# Edits to a minibinder against a nitrogen fixation protein

The target was a nitrogen fixation protein from Alphaproteobacteria, possibly a single domain of it.

Target sequence: MSNQKTCPSTTGDTATAEIIGVIGTDGLVRNIPTPIPLTDEMRESVGPRPERIFRLAGPCMEGRCANWQNKACALIDRMREQAERLQLATDAADKLPRCAIRPTCVWWRQRGPEACQICPQVAYNPS

The site spanned strands, loops and helices, with both nonpolar and charged side chains. The binder was a helical protein of 63 residues.

Starting sequence: SETARMIQETINVLDNIERSIKSEKGFLRMKDILGEPKATRKQIIKKFRKIKRIMKKKLLAQL

This is the structural model for those sequences.
Amino acid sequence: MSNQKTCPSTTGDTATAEIIGVIGTDGLVRNIPTPIPLTDEMRESVGPRPERIFRLAGPCMEGRCANWQNKACALIDRMREQAERLQLATDAADKLPRCAIRPTCVWWRQRGPEACQICPQVAYNPS
Amino acid sequence: SETARMIQETINVLDNIERSIKSEKGFLRMKDILGEPKATRKQIIKKFRKIKRIMKKKLLAQL
């Protein structure tokens, strides 16, 4: 497999974005088992901020991304710290959700199963 | 097939979200999640129905 890194939390500005999850009314991301292209038809349906409804995956931009610090994605680490501080429940490590992008996911590569326990709580939300 | 099963699971998730928006509690939560405090319930449900329609087309292509 190549060294391509996949960002599991990209935005609708990413032309090649793929849907890998859906945000439920409880605010948690629910993974879907296969990536689905974010088509123009879907973009028209949901409006300008599809990342508010979908967990979107795309290429990791590394140093071009505002979250890239110290040669790593800092977003997953900040969310881990927040979850610990707020004592939020996480899924058990031995029951990882099915994930369409896990082998190349930058969060998986950085934190392994711990990232997947936190991932459902990391919803893109500008507020 | 496995692909058809995966698409059906996605449709089921979208169905559950649409049903939850029909309640007042689910509607208010979805407005907050989307950052659309002035959206009507009908507008939000319409968005999910269009997405679900696209997924149903993909499912039919697998049959």
């Amino acid at each position: 497999m190549s060294n391509q890194k996949t960002c599991p939390s990209t935005t609708g500005d990413t032309a090649t974005a793929e849907i890998i999850g859906v945000i439920g009314t409880d605010g948690l991301v629910r993974n879907i088992p296969t990536p689905i292209p974010l088509t123009d038809e879907m973009r028209e349906s949901v409006g300008p901020r599809p990342e508010r409804i979908f967990r979107l995956a795309g290429p990791c931009m590394e140093g071009r991304c505002a979250n890239w610090q110290n040669k790593a994605c800092a977003l997953i680490d900040r969310m881990r710290e927040q979850a610990e501080r707020l004592q939020l429940a996480t899924d058990a490590a031995d029951k990882l959700p099915r994930c369409a992008i896990r082998p190349t996911c930058v969060w998986w590569r950085q934190r392994g199963p711990e990232a997947c326990q936190i991932c459902p709580q990391v919803a893109y939300n500008p507020s | 097939s496995e692909t058809a099963r995966m698409i059906q699971e996605t449709i089921n998730v979208l169905d559950n979200i649409e049903r939850s928006i029909k309640s007042e509690k689910g509607f208010l939560r979805m407005k907050d999640i989307l950052g659309e405090p002035k959206a009507t319930r009908k507008q939000i449900i319409k968005k999910f129905r269009k997405i679900k329609r696209i997924m149903k087309k993909k499912l039919l292509a697998q049959l």

All structures and binding outcomes were computed, and none was measured. Each mutant was made from, and compared with, the best design so far, called the working design. The starting design had no reliably predicted binding mode.

## K47Q and I54V

Neither Lys47 nor Ile54, in binder helix 3, had assignable contacts. Computed binding went down. The mutant could not be placed reliably either, leaving the decline unexplained.

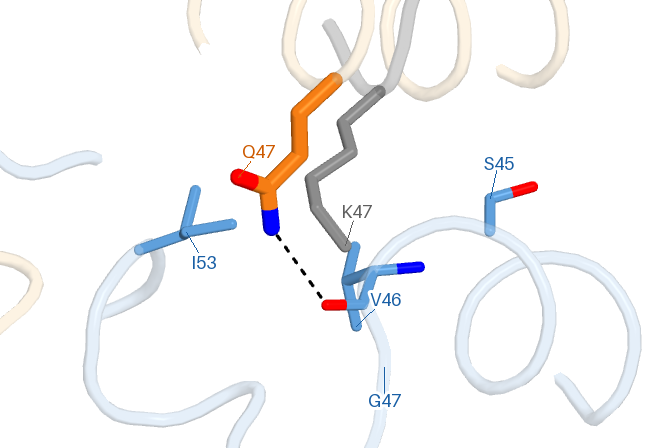
K47Q near target Ser45, Val46 and Ile53, with old side chains gray, new ones orange and target residues blue in all close-ups. Only one of the repeated predictions is pictured each time, with dashes for its possible hydrogen bonds; the description keeps to bonds found in a majority of the models.

## I33T

Ile33, in binder helix 2, likewise had no known partners. Predicted binding held level. The smaller, polar threonine only grazed target Ile23 and Arg52, and was not kept.

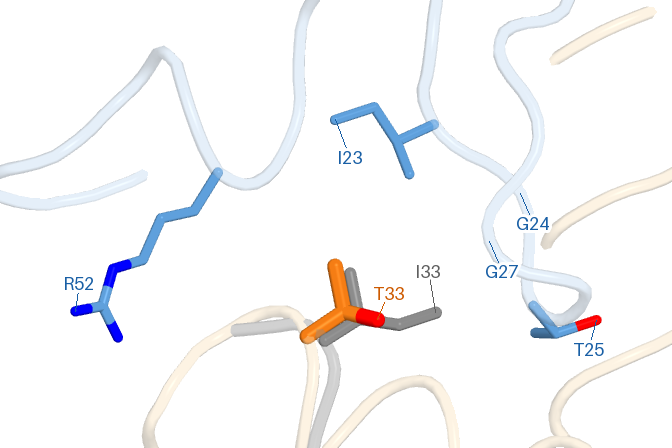
I33T near target Ile23, Thr25 and Arg52.

## L34A and K50R

Leu34 in binder helix 2 and Lys50 in helix 3 had no defined contacts. Computed binding rose sharply, and this mutant became the working design. Ala34 made a backbone hydrogen bond with target Arg52, while Arg50 lay against target Glu41 and Met42, forming a salt bridge with the glutamate. These contacts may have helped settle the binder, but neither edit could be credited alone.

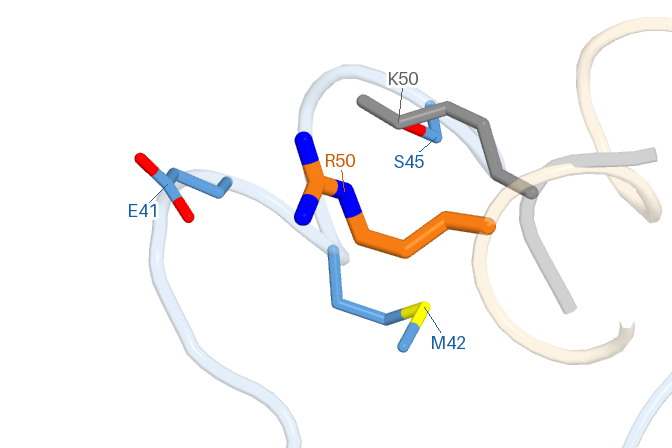
K50R beside target Glu41, Met42 and Ser45, with the old binder overlaid on the new pose.

## E9I and G35K

Glu9 in binder helix 1 had no consistent partner, and loop residue Gly35 brushed target Arg52. The mutant scored far below the working design and lost its defined pose. Lysine may have restricted the loop or repelled Arg52, although the loss of Glu9 could also have contributed.

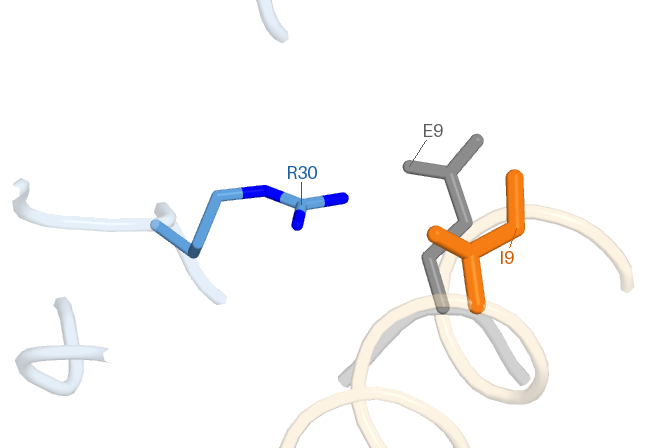
E9I near target Arg30, overlaid on the earlier pose.

## F48K

Phe48 in binder helix 3 rested against target Val22 and Ile53. Computed binding fell steeply. No reliable pose remained, probably because a charged, flexible lysine could not replace an aromatic ring on this hydrophobic patch.

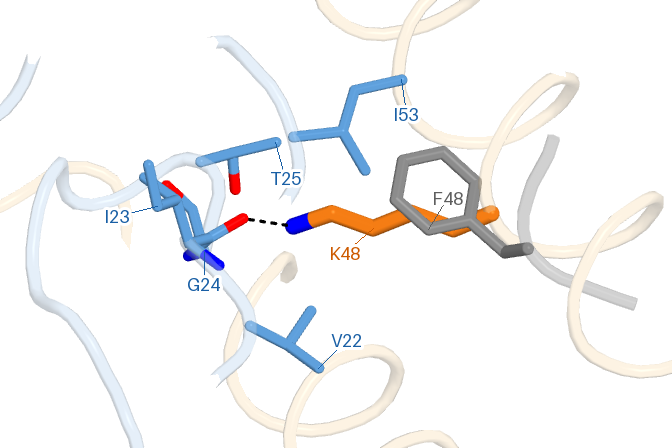
F48K near target Val22, Ile23 and Ile53.

## K47L

Binder Lys47 touched target Val46 and Ile53 and hydrogen-bonded to the Val46 backbone. The prediction barely moved. Leucine instead met target Met42 and Phe54, and helix 1 gained hydrogen bonds to target Thr34, but binder Arg50 lost its packing and Ile33 a backbone hydrogen bond. Gains and losses apparently cancelled, and Lys47 stayed.

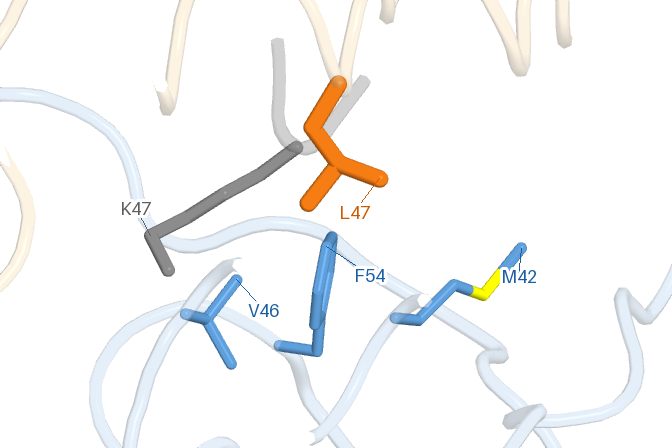
K47L among target Met42, Val46 and Phe54, with the old binder overlaid.

## I7V and I54L

Ile7 in binder helix 1 skimmed target Pro33, and Ile54 leaned on target Ile36. Computed binding went up, and both edits were carried forward. Val7 had no steady partner, whereas Leu54 nestled against target Glu41 and Met42. Binder Met55 reached target Ile19 and Ser20 engaged target Thr25, although Ala34 and Lys47 lost hydrogen bonds. Helix 3 may have fitted the nonpolar surface better, but the edits were not separated.

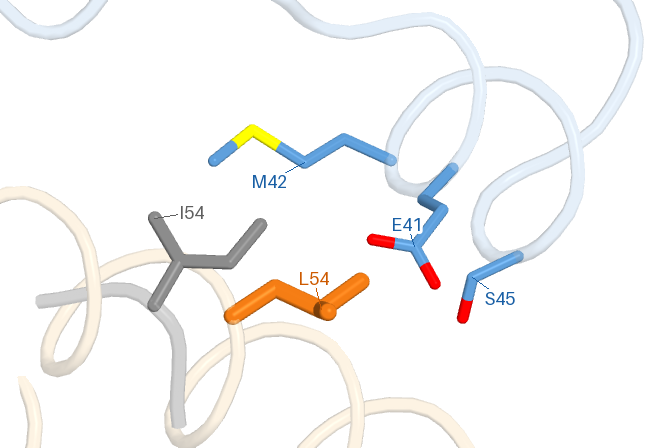
I54L beside target Glu41, Met42 and Ser45, with the old binder overlaid.

## T10I

Thr10 in binder helix 1 contacted target Ile32. The mutant scored above the working design and replaced it. Isoleucine covered target Val22, Arg30 and Ile32, and the pose shifted, bringing binder Thr3 onto target Pro33 and Met6 onto Asn31 and Ile32. Binder Glu9 gave up a salt bridge with target Arg98. Exchanging a hydroxyl for more hydrocarbon probably suited this largely nonpolar patch.

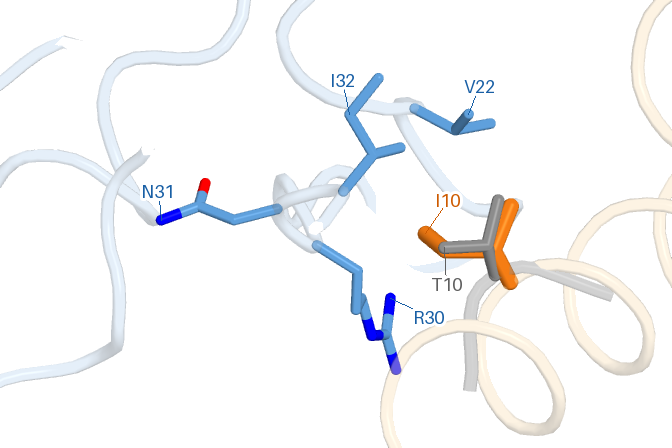
T10I against target Val22, Arg30 and Ile32, with the old binder overlaid.

## K47D and Q62I

Binder Lys47 lightly touched target Glu44, Ser45 and Val46. Gln62, late in helix 3, lay on target Thr34 and hydrogen-bonded to its backbone. Computed binding dropped heavily, and the pose became uncertain. Aspartate may have been repelled by Glu44, and an isoleucine side chain could not supply the hydrogen bond. Either might have been responsible.

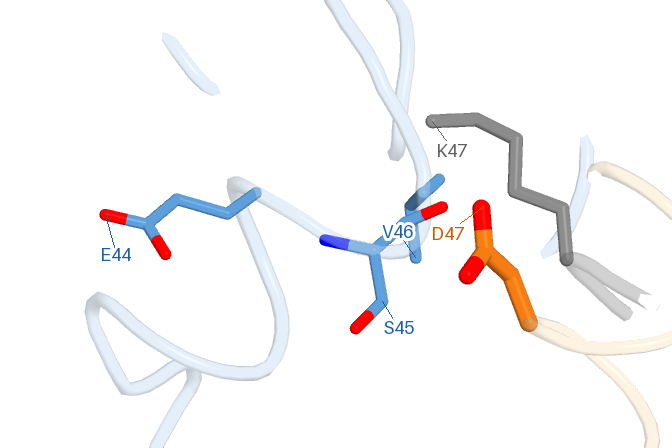
K47D near target Glu44, Ser45 and Val46, overlaid on the earlier pose.

## D32E and L54F

Asp32 in binder helix 2 formed a salt bridge with target Arg52, and Leu54 contacted target Glu41 and Met42. Predicted binding was essentially unchanged. Glu32 preserved the bridge, Phe54 stayed on Met42, and binder Ile51 gained nonpolar contacts. Both edits conserved the original chemistry, which likely explained the tie. Neither was retained.

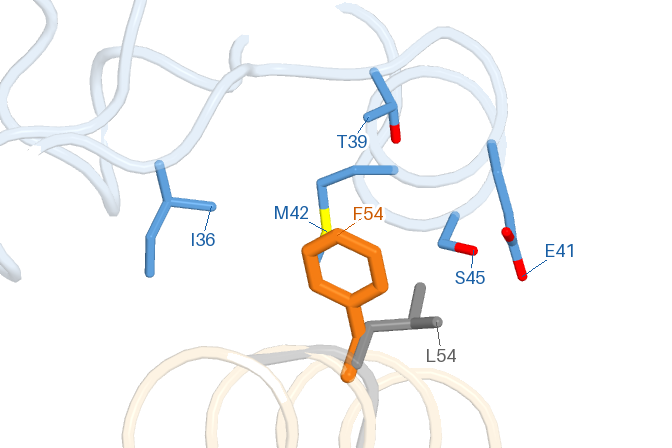
L54F near target Ile36, Glu41 and Met42.

## T3E

Thr3, early in binder helix 1, touched target Pro33 and hydrogen-bonded to Arg98. The mutant scored level with the working design and was set aside. Glutamate kept both partners and formed a salt bridge with Arg98, perhaps too exposed to water to outperform the hydrogen bond.

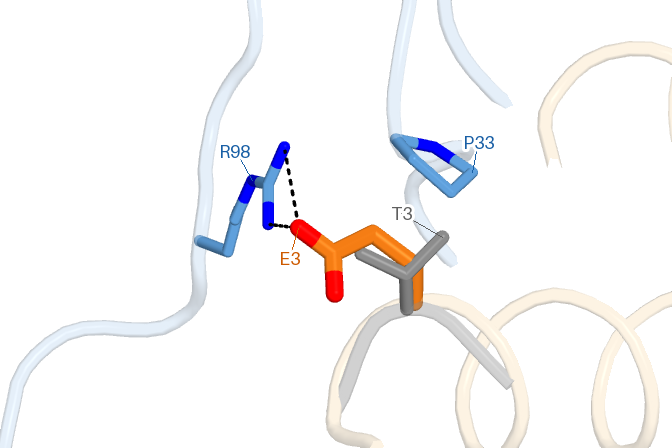
T3E beside target Pro33 and Arg98.

## A34L

Binder Ala34 now made only glancing contact with target Val46, Gly47 and Pro48. Restoring leucine left computed binding about the same. It rested on Val46, while binder Ile17 and Met30 lost contact with target Ile53. Alanine was kept, though it seemed dispensable in this background.

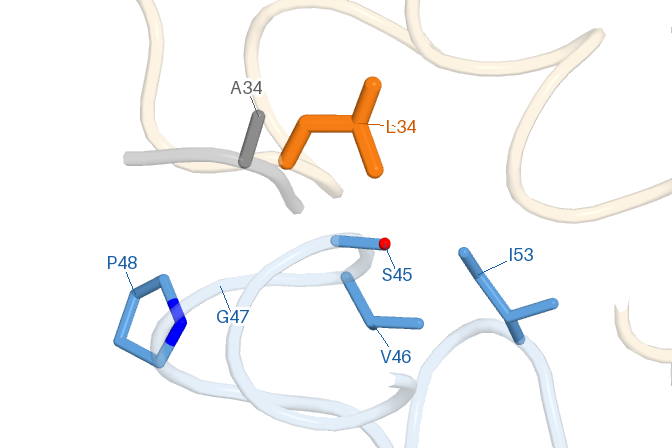
A34L near target Val46, Gly47 and Pro48.

## V7I and R19E

In binder helix 1, Val7 now sat against target Pro33, while Arg19 had no steady partner. Computed binding went down substantially. Ile7 only grazed target Ile36, Glu19 found no partner, and binder Met6, Glu9 and Val13 lost packing on target Asn31 or Arg30. The larger residue may have displaced the helix, but an effect of the charge reversal could not be excluded.

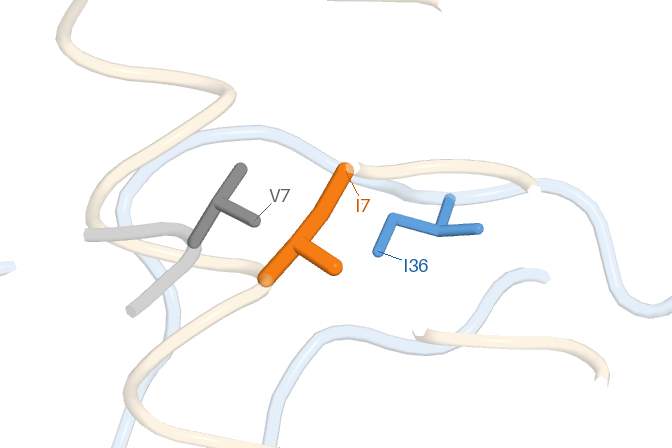
V7I near target Ile36, with the old binder overlaid.

## L54T and M55W

Binder Leu54 lay on target Glu41 and Met42, and Met55 fitted among target Ile19, Ile36, Met42 and Phe54. This mutant scored well below the working design. Thr54 reached only target Ser45. Trp55 exchanged Ile36 for Leu38 and Val46, and binder Arg50 lost its polar contacts. Threonine may have covered Met42 poorly, or the bulky indole may have pushed helix 3 out of place.

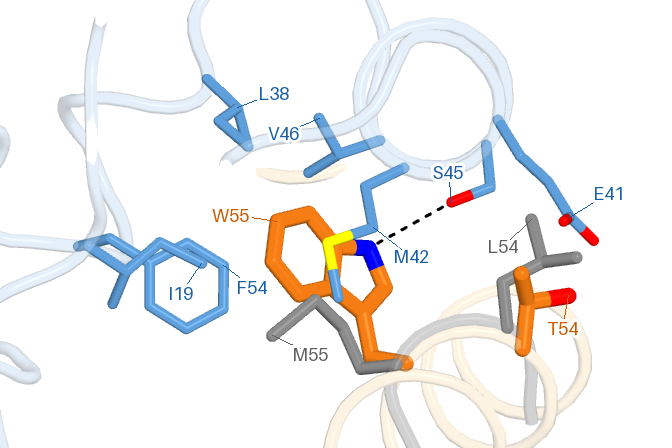
M55W and L54T near target Ile19, Met42 and Phe54, with the old binder overlaid.

## T3D and E9V

Binder Thr3 contacted target Pro33 and Arg98, and Glu9 formed a salt bridge with target Arg30. No clear change in predicted binding followed. Asp3 bridged to Arg98, while Val9 touched Arg30 without pairing with its charge. One bridge may have offset the other, or both mattered little. The working design stood.

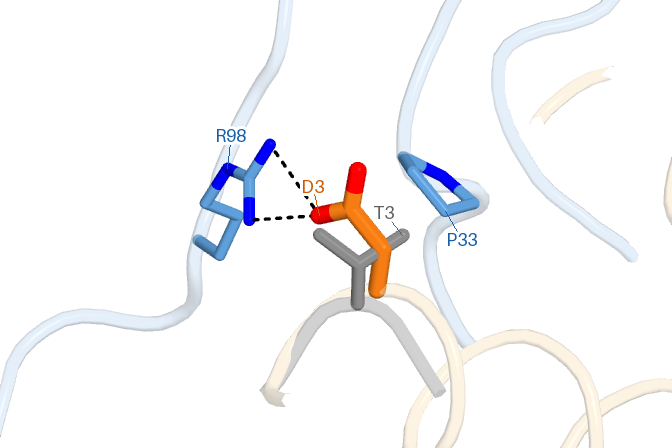
T3D beside target Pro33 and Arg98.

## R50D

Binder Arg50 formed a salt bridge with target Glu41 and a hydrogen bond with Ser45. Reversing its charge made little difference to computed binding. Aspartate merely brushed Ser45, suggesting that those polar contacts contributed little at this stage. Arginine remained.

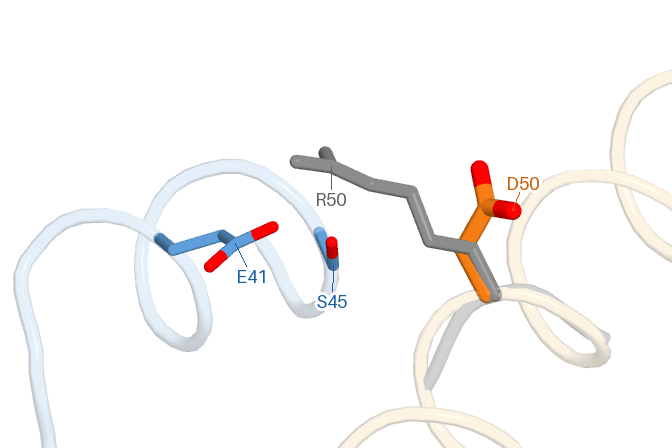
R50D near target Glu41 and Ser45.

## N16E

Asn16 in binder helix 1 hydrogen-bonded to target Thr25. The mutant scored on a par with the working design and was not adopted. Glutamate kept a hydrogen bond and added some packing, so either polar side chain appeared adequate.

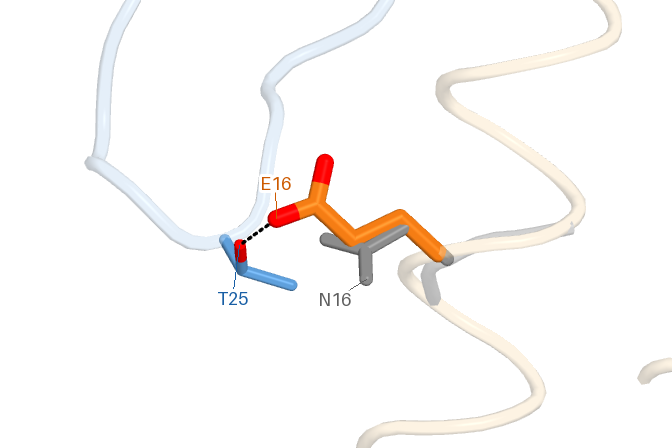
N16E beside target Thr25.

## K58L

Lys58 in binder helix 3 lay against target Ile36. Computed binding stayed flat, and the edit was dropped. Leucine made the same contact, which the hydrocarbon portion of lysine had probably supplied well enough.

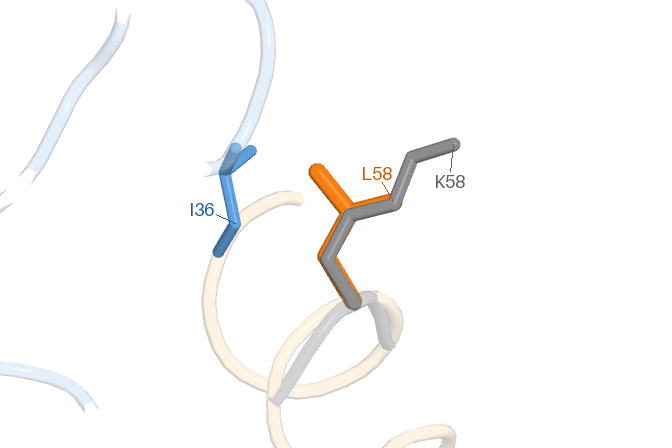
K58L against target Ile36.

## The final design and what the predictions favor

The best design was the T10I mutant, which also carried I7V, L34A, K50R and I54L. It scored far above the start in computed binding and had a confidently modelled interface.

Final sequence: SETARMVQEIINVLDNIERSIKSEKGFLRMKDIAGEPKATRKQIIKKFRRIKRLMKKKLLAQL

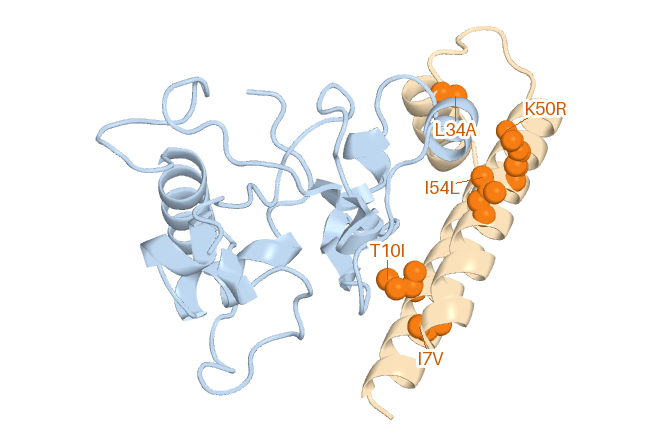
The final complex, with the target pale blue, the binder pale orange and side chains differing from the start as orange spheres.

The predictions favored hydrophobic coverage of two target regions. On the surface formed by Val22, Ile32 and Ile53, single edits supported isoleucine over threonine at binder position 10 and phenylalanine over lysine at 48. Binder Met6 and Val7 extended this coverage to target Pro33. Around target Ile19, Ile36, Met42 and Phe54, the favored arrangement was methionine at binder position 55 with leucine or phenylalanine at 54.

The surrounding polar contacts included an acid at binder position 32 facing target Arg52, and Gln62 bonding to the target Thr34 backbone. Binder positions 3, 16, 50 and 58 tolerated quite different side chains, and adding a salt bridge to target Arg98 brought no predicted gain.

The clearest edit to avoid was lysine at binder position 48. The pairs E9I/G35K, K47D/Q62I, V7I/R19E and L54T/M55W were also strongly disfavored, and K47Q/I54V less so, although the responsible member of each remained unresolved.